Mutational analysis of a nanobody designed against the toxin RelE

The starting design was a 125-residue nanobody (VHH) modelled against the addiction module toxin RelE from Candidatus Staskawiczbacteria. It sat across the target's N-terminal strand and the helices that follow it. All structures and binding outcomes described here were computed, and none was measured.

Target sequence: MKILFNKRFDKTFKKMPLKLRIKFYQQIELFQENPTNQQLNNHALSGQYFGYRSIDVSGDVRAIFKETDINTVRFMDIGTHSQLYG

Starting nanobody sequence: QVQLQESGGGTVQPGGSLKLSCSAAPESSVIPLAMGWFRQAPGQEREFVAGIRLGSGTTYYADSVKGRFTISRDNAMNAVYLQMNSVKAEDTAVYYCAAALSVLGLRAPEDYDYWGQGTQVTVSS

This is the structural model for those sequences.
């Protein structure tokens, strides 16, 4: 499974604290091994993010993604609950 | 577009040591999940040398370099290194840095999405 990132995600991610960036990489490794791993809390979103999914990164931080084809996902945004939904 | 930049290539005596470095250009917009080193001698296929997952730090080595080479990453995850110890004439090759958008496989060239220009390592007797 290939993991892609949009430009907005890249810009936000590069500004995040190092500890949070490391945690995101660890969650992505879990995601690639088993996307249904309970530590991810992988679930579908509704409302403004209909058609997208979320995984947990750390604490209140979430990463939003979509499936682009059968073996590729694209991460669209990352942030706290209020930063993504507020 | 990711641009990978290798450095540290050169000439080394048999039994000696050399350290290669690879980093993404500062303007890169891609976040690699893994990085690795391959090498190619004239008339031969590009050969896997070593790889590392950037998140966990899990490392992978070709049997031919186990115990002699060490792949590592810096603490800020800005660069990867290949420490080459006890080098042999057979280690003479162009060494390529590669980056992957997946952490699966990582031992074959097709598992990697971006490549550096290569740096020459020559083990001279």
């Amino acid at each position: 499974m290939k993991i892609l990132f949009n430009k907005r995600f890249d810009k936000t991610f590069k500004k995040m604290p190092l500890k949070l960036r490391i945690k995101f990489y660890q969650q992505i490794e879990l995601f690639q091994e088993n996307p249904t791993n309970q530590q991810l809390n992988n679930h579908a979103l509704s409302g403004q993010y209909f058609g997208y999914r979320s995984i947990d990164v750390s604490g209140d931080v979430r990463a939003i993604f979509k499936e682009t084809d059968i073996n590729t996902v694209r991460f669209m945004d990352i942030g706290t609950h209020s930063q993504l939904y507020g | 577009q990711v641009q990978l930049q290798e450095s540290g290539g050169g000439t080394v005596q048999p039994g000696g040591s050399l350290k290669l470095s690879c980093s993404a250009a500062p303007e890169s917009s891609v976040i690699p999940l893994a990085m690795g080193w391959f090498r190619q001698a004239p008339g031969q296929e590009r050969e896997f040398v070593a790889g590392i997952r950037l998140g966990s730090g899990t490392t992978y080595y070709a049997d031919s370099v186990k115990g002699r080479f060490t792949i590592s990453r810096d603490n800020a995850m800005n660069a990867v290194y290949l420490q080459m110890n006890s080098v042999k004439a057979e280690d003479t090759a162009v060494y390529y840095c590669a980056a992957a958008l997946s952490v699966l496989g990582l031992r074959a060239p097709e598992d990697y999405d971006y490549w550096g220009q290569g740096t020459q390592v020559t083990v001279s007797s």

Residues are numbered sequentially along each chain, not by an antibody scheme, and all mutations are in the nanobody. In CDR1, Ile31 lay against target Phe5, Phe9, Asp10, Phe13 and Tyr25, and Leu33 against target Ile3, Tyr25 and Ile28, while the Ser28 backbone hydrogen-bonded to target Lys14. CDR2 faced an acidic stretch of helix, where Arg53 formed salt bridges with target Glu29 and Glu33, and Gly55 and Ser56 hydrogen-bonded to that same Glu29. In CDR3, Leu101 paired its backbone with that of target Ile3, Val103 rested on target Glu29 and Gln32, and Asp113 formed a salt bridge with target Lys2. Framework residue Met77 covered target Ile22 and Tyr25. Each mutant was built on and compared with the current lead, initially this design.

(1) The double mutation p.Ile31Leu and p.Leu54Phe was predicted to be neutral. In CDR1, leucine kept isoleucine's contacts with target Phe5 and Phe13 but gave up those with Phe9, Asp10 and Tyr25. In CDR2, Leu54 had only grazed target Glu29, whereas phenylalanine settled against target Tyr25. A loss at one site may have offset a gain at the other, although neither mutation was examined alone. The starting design remained the current lead.

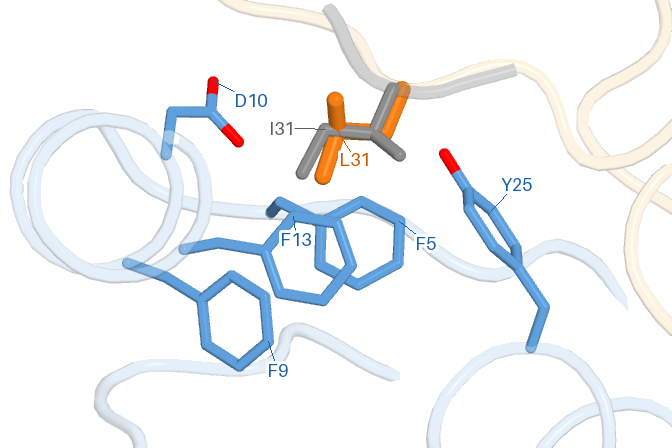
The p.Ile31Leu site with target Phe5, Phe9, Asp10, Phe13 and Tyr25; in the close-ups, the old side chain is gray, the new one orange and target residues blue. Only one of the repeated predictions is pictured each time, with dashes for its possible hydrogen bonds; a bond that most other predictions lack is treated as absent in the text.

(2) Together, the CDR1 mutations p.Ser29Gly and p.Ile31Met were predicted to improve binding greatly. Ser29 had made only glancing contact with target Asp10 and Lys14, but the glycine backbone hydrogen-bonded to Asp10 and to the backbone of target Phe5. Methionine retained target Phe5, Phe13 and Tyr25, left Phe9 and Asp10, and reached Phe24. Glycine's conformational freedom plausibly let the loop approach the strand, while a flexible, unbranched side chain suited the aromatic cluster, but the credit could not be divided. Elsewhere, nanobody Ser28 switched its hydrogen bonding from target Lys14 to Asp10, Leu54 met target Tyr25, and the Leu101 backbone bonded to target Gln32. The contact of Leu33 with target Ile3 and the Asp113 salt bridge were lost. This mutant became the current lead.

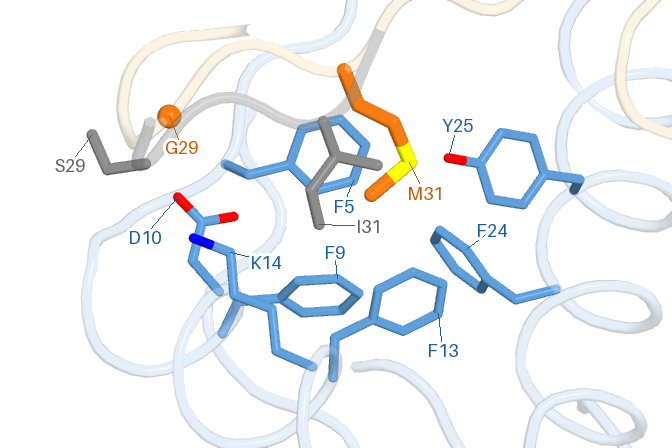
The p.Ile31Met and p.Ser29Gly sites among target Phe5, Asp10, Phe13, Lys14, Phe24 and Tyr25.

(3) Combining p.Pro32Glu in CDR1 with p.Gly55Ala in CDR2 was predicted to impair binding severely. Pro32 had scarcely reached target Tyr25, and the Gly55 backbone had hydrogen-bonded to target Glu29. The mutant could not be placed reliably on the target, so its contacts were unknown. A negative charge near an acidic helix might have been unfavorable, as might a methyl group in a closely fitted loop. Neither mutation was kept.

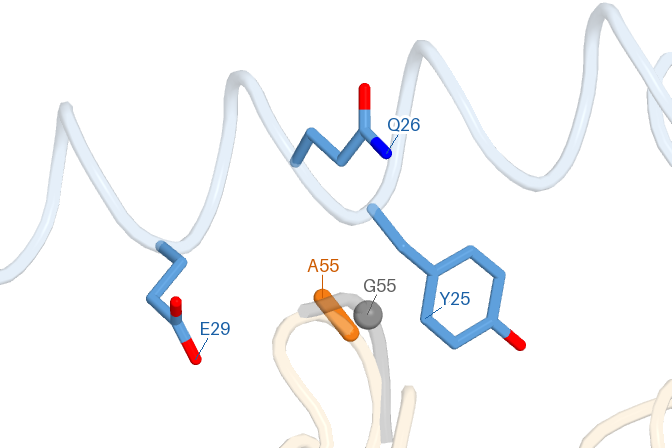
The p.Gly55Ala site beside target Tyr25, Gln26 and Glu29.

(4) A mutant carrying p.Arg53Asn and p.Gly55Tyr, both in CDR2, was predicted to have greatly impaired binding. Arg53 had lain along target Glu29 and paired with target Glu33, and Gly55 had bonded to Glu29 through its backbone. No dependable model of the new complex emerged. Asparagine is short and uncharged and cannot form the salt bridge, while tyrosine may have crowded the loop, so either could have been responsible. The current lead was unchanged.

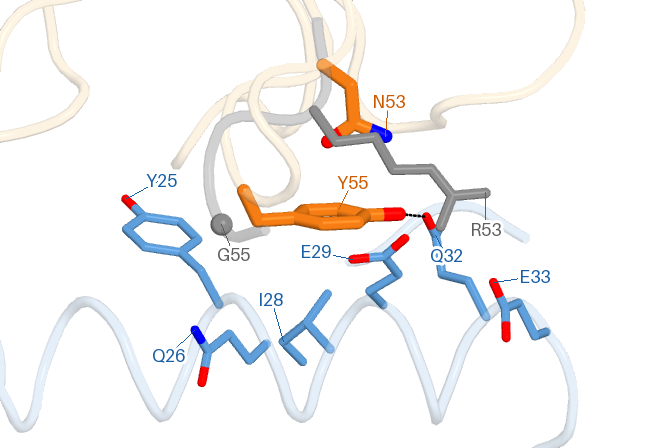
The p.Gly55Tyr and p.Arg53Asn sites facing target Tyr25, Gln26, Ile28, Glu29, Gln32 and Glu33.

(5) The single CDR3 mutation p.Ser102Ala was predicted to be deleterious. Serine and alanine alike made only marginal contact with target Met1 and Gln32, so the contacts did not explain the result. The hydroxyl may have supported the loop or suited its polar surroundings. Serine was retained.

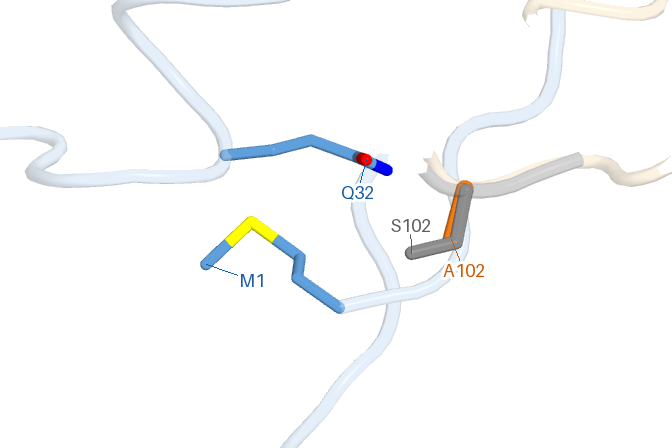
The p.Ser102Ala site with target Met1 and Gln32.

(6) Introducing p.Pro32Phe with p.Arg53Gln was predicted to impair binding. Phenylalanine in CDR1, like proline, only brushed target Tyr25. Glutamine in CDR2 still lay against target Glu29 but lacked arginine's salt bridge to target Glu33, and the return of the bridge between nanobody Asp113 and target Lys2 did not rescue the mutant. The missing charge was a plausible cause, though a cost from phenylalanine could not be excluded. The pair was dropped.

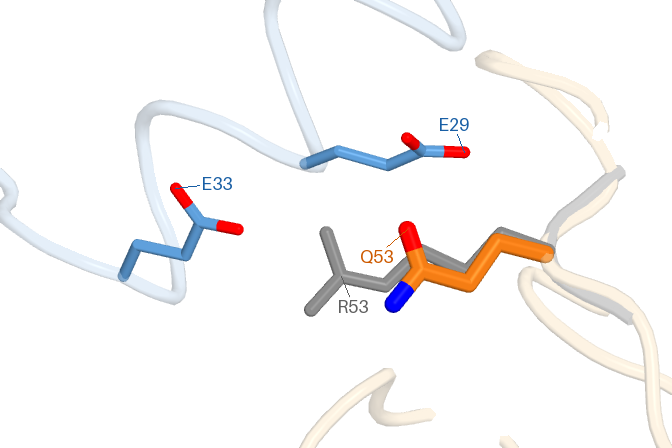
The p.Arg53Gln site opposite target Glu29 and Glu33.

(7) The pair p.Arg53Tyr and p.Val103Ser was predicted to be strongly deleterious. In the current lead, Arg53 of CDR2 and Val103 of CDR3 both pressed on target Glu29, with arginine also engaging target Glu33 and valine target Gln32. The mutant's position on the target was uncertain. It had lost both a positive charge and a small hydrophobic surface facing the same helix, and either may have mattered. It was not carried forward.

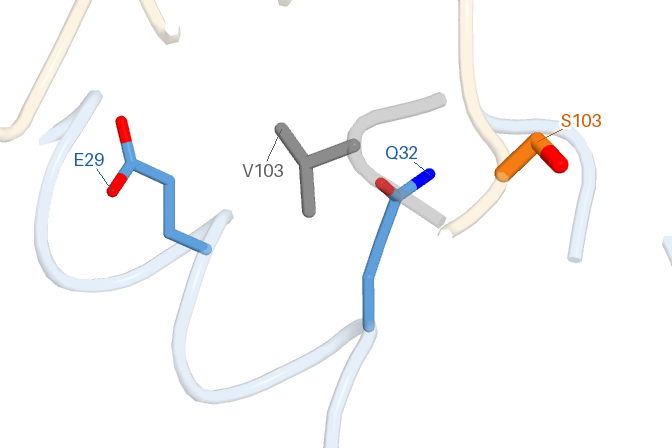
The p.Val103Ser site with target Glu29 and Gln32, shown with the mutant superimposed on the earlier design's pose.

(8) With p.Ser28Pro in CDR1 and p.Ser56Glu in CDR2, binding was predicted to be greatly impaired. Ser28 had hydrogen-bonded to target Asp10, and Ser56 had held target Glu29 through both backbone and side chain. No trustworthy arrangement was obtained for the mutant. Proline lacks a hydroxyl and restricts the backbone, and glutamate would bring a like charge close to target Glu29, so both were possible causes. The serines stayed.

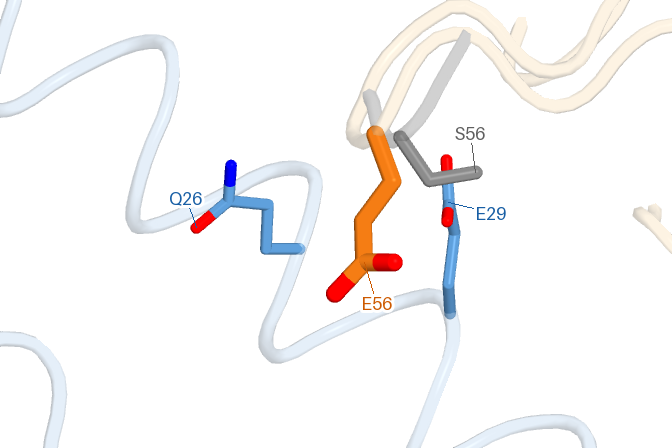
The p.Ser56Glu site near target Gln26 and Glu29.

(9) In CDR3, p.Leu101Tyr was predicted to impair binding. The backbone hydrogen bond from Leu101 to target Gln32 gave way to a faint contact. CDR1 also changed: Val30 gained contacts with target Phe5, Phe9 and Phe13, but Gly29 lost its backbone bond to Phe5, Met31 its packing against that residue, and Ser28 its bond to target Asp10. The larger ring may have shifted the seating of the nanobody, at a cost that the new contacts did not repay. Leucine was kept.

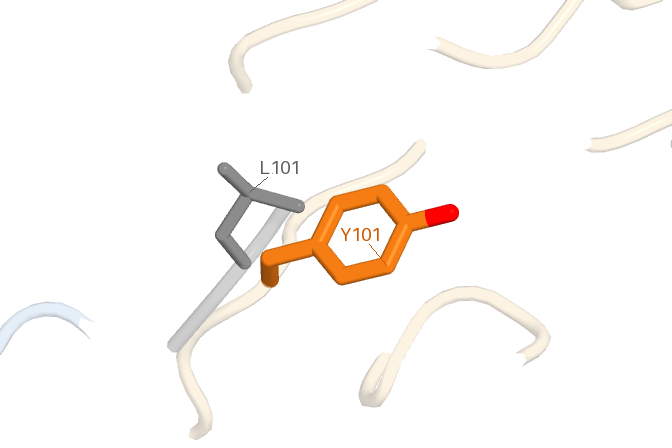
The p.Leu101Tyr site, with no target residue near enough to be drawn.

(10) The CDR1 mutation p.Leu33Arg was predicted to be highly deleterious. Leucine had nestled against target Tyr25 and Ile28, and with arginine in its place the complex could not be modelled with confidence. This nonpolar patch probably offered little compensation for stripping water from a large charged group. The current lead stood.

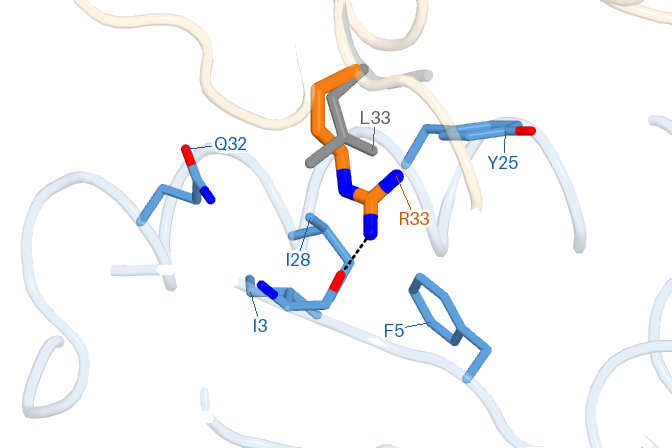
The p.Leu33Arg site among target Ile3, Phe5, Tyr25, Ile28 and Gln32.

(11) On its own, p.Val103His was predicted to impair binding severely. This CDR3 valine had fitted against target Glu29 and Gln32 while its backbone hydrogen-bonded to the latter. The mutant yielded no reliable contacts to compare, but the larger, more polar imidazole ring presumably fitted poorly so close to the helix. The mutation was discarded.

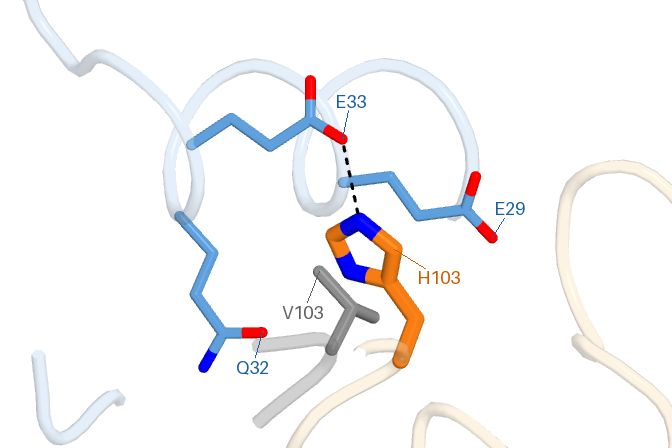
The p.Val103His site beside target Glu29, Gln32 and Glu33.

(12) At the same position, p.Val103Leu was predicted to be strongly deleterious. Leucine preserved the hydrophobic character of the valine that had met target Glu29 and Gln32, yet this mutant too lacked a well-defined binding mode. Hydrophobicity alone therefore seemed insufficient, and valine's compact, β-branched shape was probably important. Valine remained in the current lead.

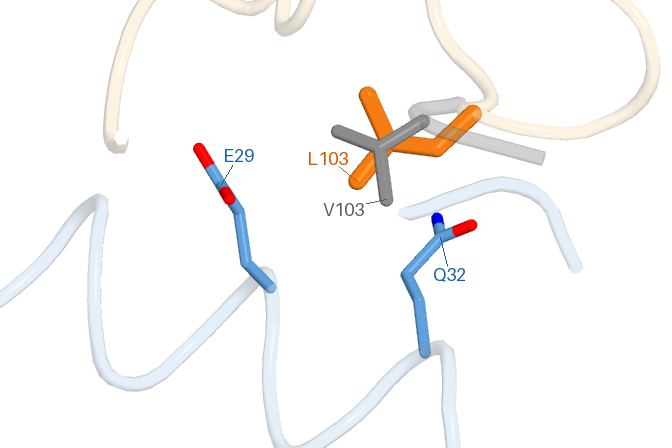
The p.Val103Leu site with target Glu29 and Gln32.

(13) In CDR1, p.Pro32Ile was predicted to improve binding. Isoleucine, like proline, hardly touched target Tyr25, so direct contact did not account for the gain. Elsewhere, the nanobody's Gly55 backbone acquired a hydrogen bond to target Gln26, while Gly29 lost its bond to the backbone of target Phe5. Replacing the rigid proline may have let the loops settle differently. Glutamate and phenylalanine had appeared here only alongside other mutations, so it was unclear whether isoleucine in particular was needed. This mutant became the current lead.

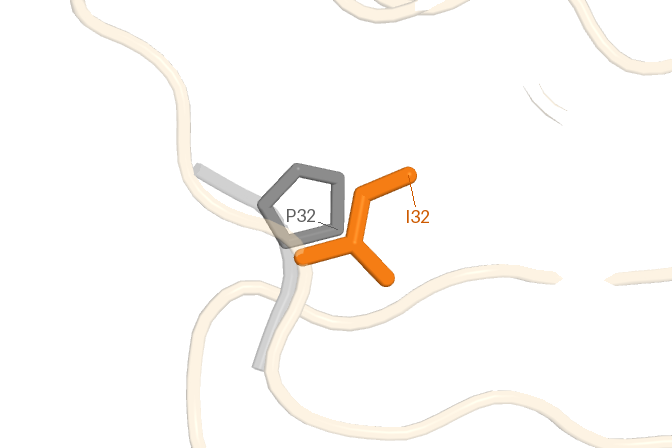
The p.Pro32Ile site, with no target residue within drawing distance.

(14) The combination of p.Ala34Val in CDR1 and p.Tyr114Gly in CDR3 was predicted to be beneficial. Neither position made persistent contact with the target before or after mutation. The backbone bond between nanobody Gly29 and target Phe5 returned, while Ser28 lost its bond to target Asp10 and Leu33 its contact with target Tyr25. The effect was presumably indirect, through loop shape or support, and could not be assigned to either mutation. Both were carried into the current lead.

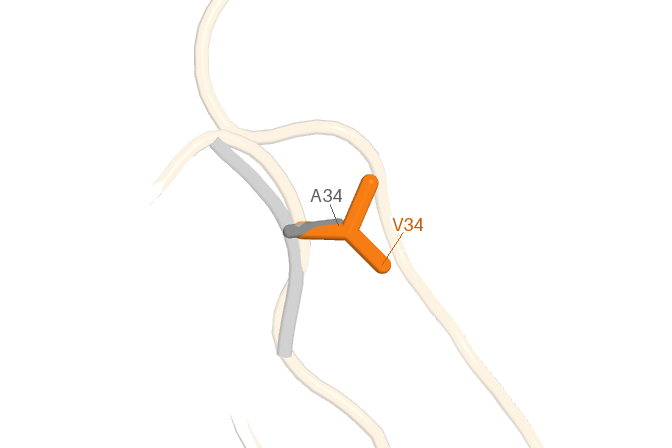
The p.Ala34Val site, with no target residue close enough to appear.

(15) The CDR2 mutation p.Ser56Trp was predicted to be deleterious. Tryptophan kept the backbone hydrogen bond to target Glu29 and added packing against target Gln26, but it forfeited the bond that the serine side chain had made to Glu29. A well-placed hydroxyl was apparently worth more here than extra contact surface. Serine was retained.

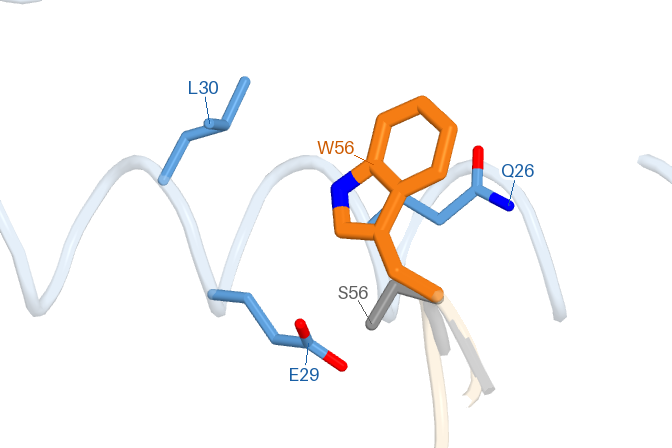
The p.Ser56Trp site near target Gln26, Glu29 and Leu30.

(16) Pairing the reversion p.Met31Ile with p.Arg53Lys was predicted to impair binding greatly. In CDR1, isoleucine touched the same target residues as methionine: Phe5, Phe13, Phe24 and Tyr25. In CDR2, arginine had by now formed salt bridges with both target Glu29 and Glu33, whereas lysine lay against Glu29 but bridged only to Glu33. Nanobody Leu54 also parted from target Tyr25. Arginine's broad guanidinium group may have spanned the glutamates better, and methionine may have fitted the aromatic rings more closely, but the effects were not separated. Neither mutation was adopted.

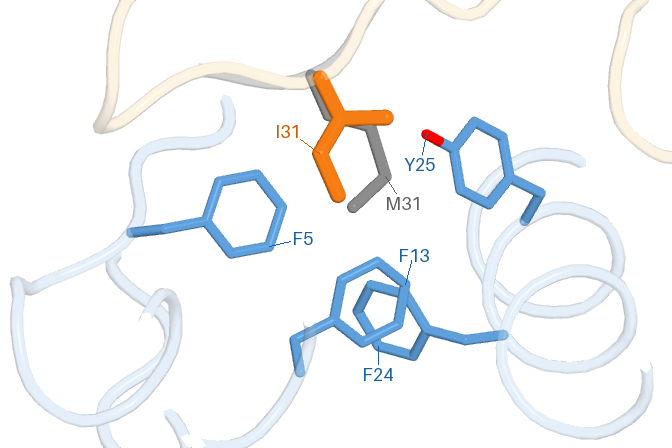
The p.Met31Ile site among target Phe5, Phe13, Phe24 and Tyr25.

(17) The single CDR1 mutation p.Gly29Ala was predicted to be highly deleterious. Alanine preserved glycine's backbone hydrogen bonds to target Phe5 and Asp10, leaving the loss unexplained by the contacts. The loop may have needed a conformation or a closeness of approach in which even a methyl group caused strain. Glycine was kept.

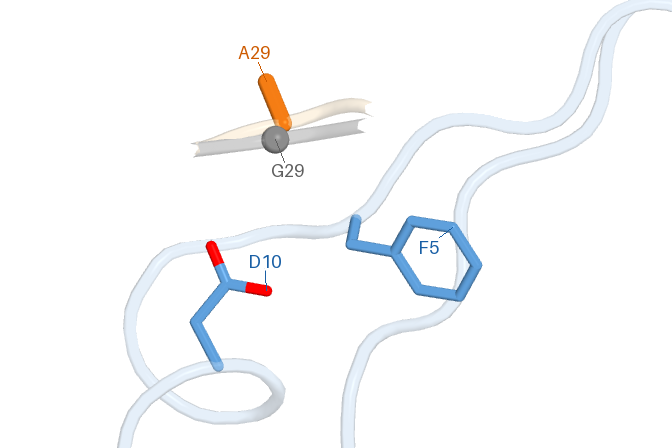
The p.Gly29Ala site with target Phe5 and Asp10.

(18) Together, p.Ser56Tyr in CDR2 and p.Val103Tyr in CDR3 were predicted to impair binding severely. Tyr56 spread over target Gln26, Glu29 and Leu30 but lacked serine's side-chain bond to Glu29. Tyr103 packed against target Gln32 as well as Glu29, which valine had covered in the current lead. Both positions kept their own backbone hydrogen bonds, but those from Gly55 to target Gln26 and from Leu101 to target Gln32 disappeared. The bulky rings may have propped the neighboring backbone away from the helix. The mutant was set aside.

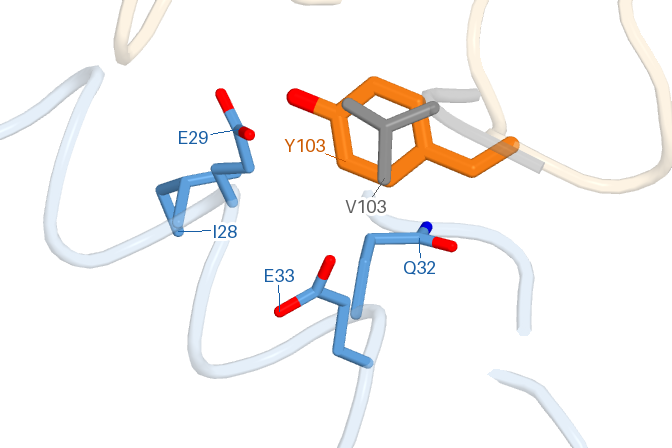
The p.Val103Tyr site beside target Ile28, Glu29, Gln32 and Glu33.

The best design overall was mutant 14, which carried p.Ser29Gly, p.Ile31Met, p.Pro32Ile, p.Ala34Val and p.Tyr114Gly. It was predicted to bind far better than the starting design, and its interface was modelled with confidence.

Final nanobody sequence: QVQLQESGGGTVQPGGSLKLSCSAAPESGVMILVMGWFRQAPGQEREFVAGIRLGSGTTYYADSVKGRFTISRDNAMNAVYLQMNSVKAEDTAVYYCAAALSVLGLRAPEDYDGWGQGTQVTVSS

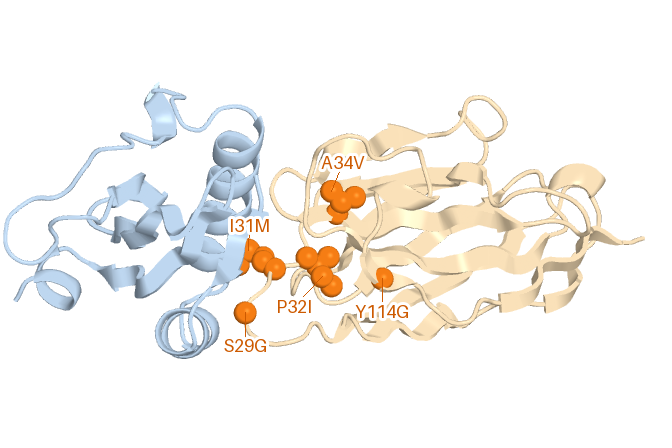
The whole final complex, with the target pale blue, the nanobody pale orange and side chains that differ from the starting design as orange spheres.

The predictions favored a binder that met this target's aromatic patch with nonpolar side chains and its acidic helix with a positive charge and hydrogen-bond donors. In CDR1, this meant glycine at position 29, bonding to target Phe5 and Asp10; methionine at 31, among target Phe5, Phe13, Phe24 and Tyr25; and leucine at 33, against target Ile28 and Gln32. Nanobody Leu54 and Met77 added cover for target Tyr25. In CDR2, the favored arrangement had Arg53 spanning target Glu29 and Glu33, with the small Gly55 and Ser56 also bonding to Glu29, although positions 31, 53 and 55 were never mutated alone. In CDR3, Leu101, Ser102 and a compact Val103 all hydrogen-bonded to target Gln32. Residues with little or no target contact also counted, as the predicted gains from Ile32 and from Val34 with Gly114 showed.

The predictions argued against adding even a methyl group at nanobody position 29, placing arginine at 33, removing the hydroxyl at 102, or enlarging the side chain at 56, 101 or 103. Every mutant that replaced Arg53 or Gly55 was also disfavored. On this surface, close fit and preserved hydrogen bonds were generally predicted to serve better than the extra contacts made by large aromatic rings.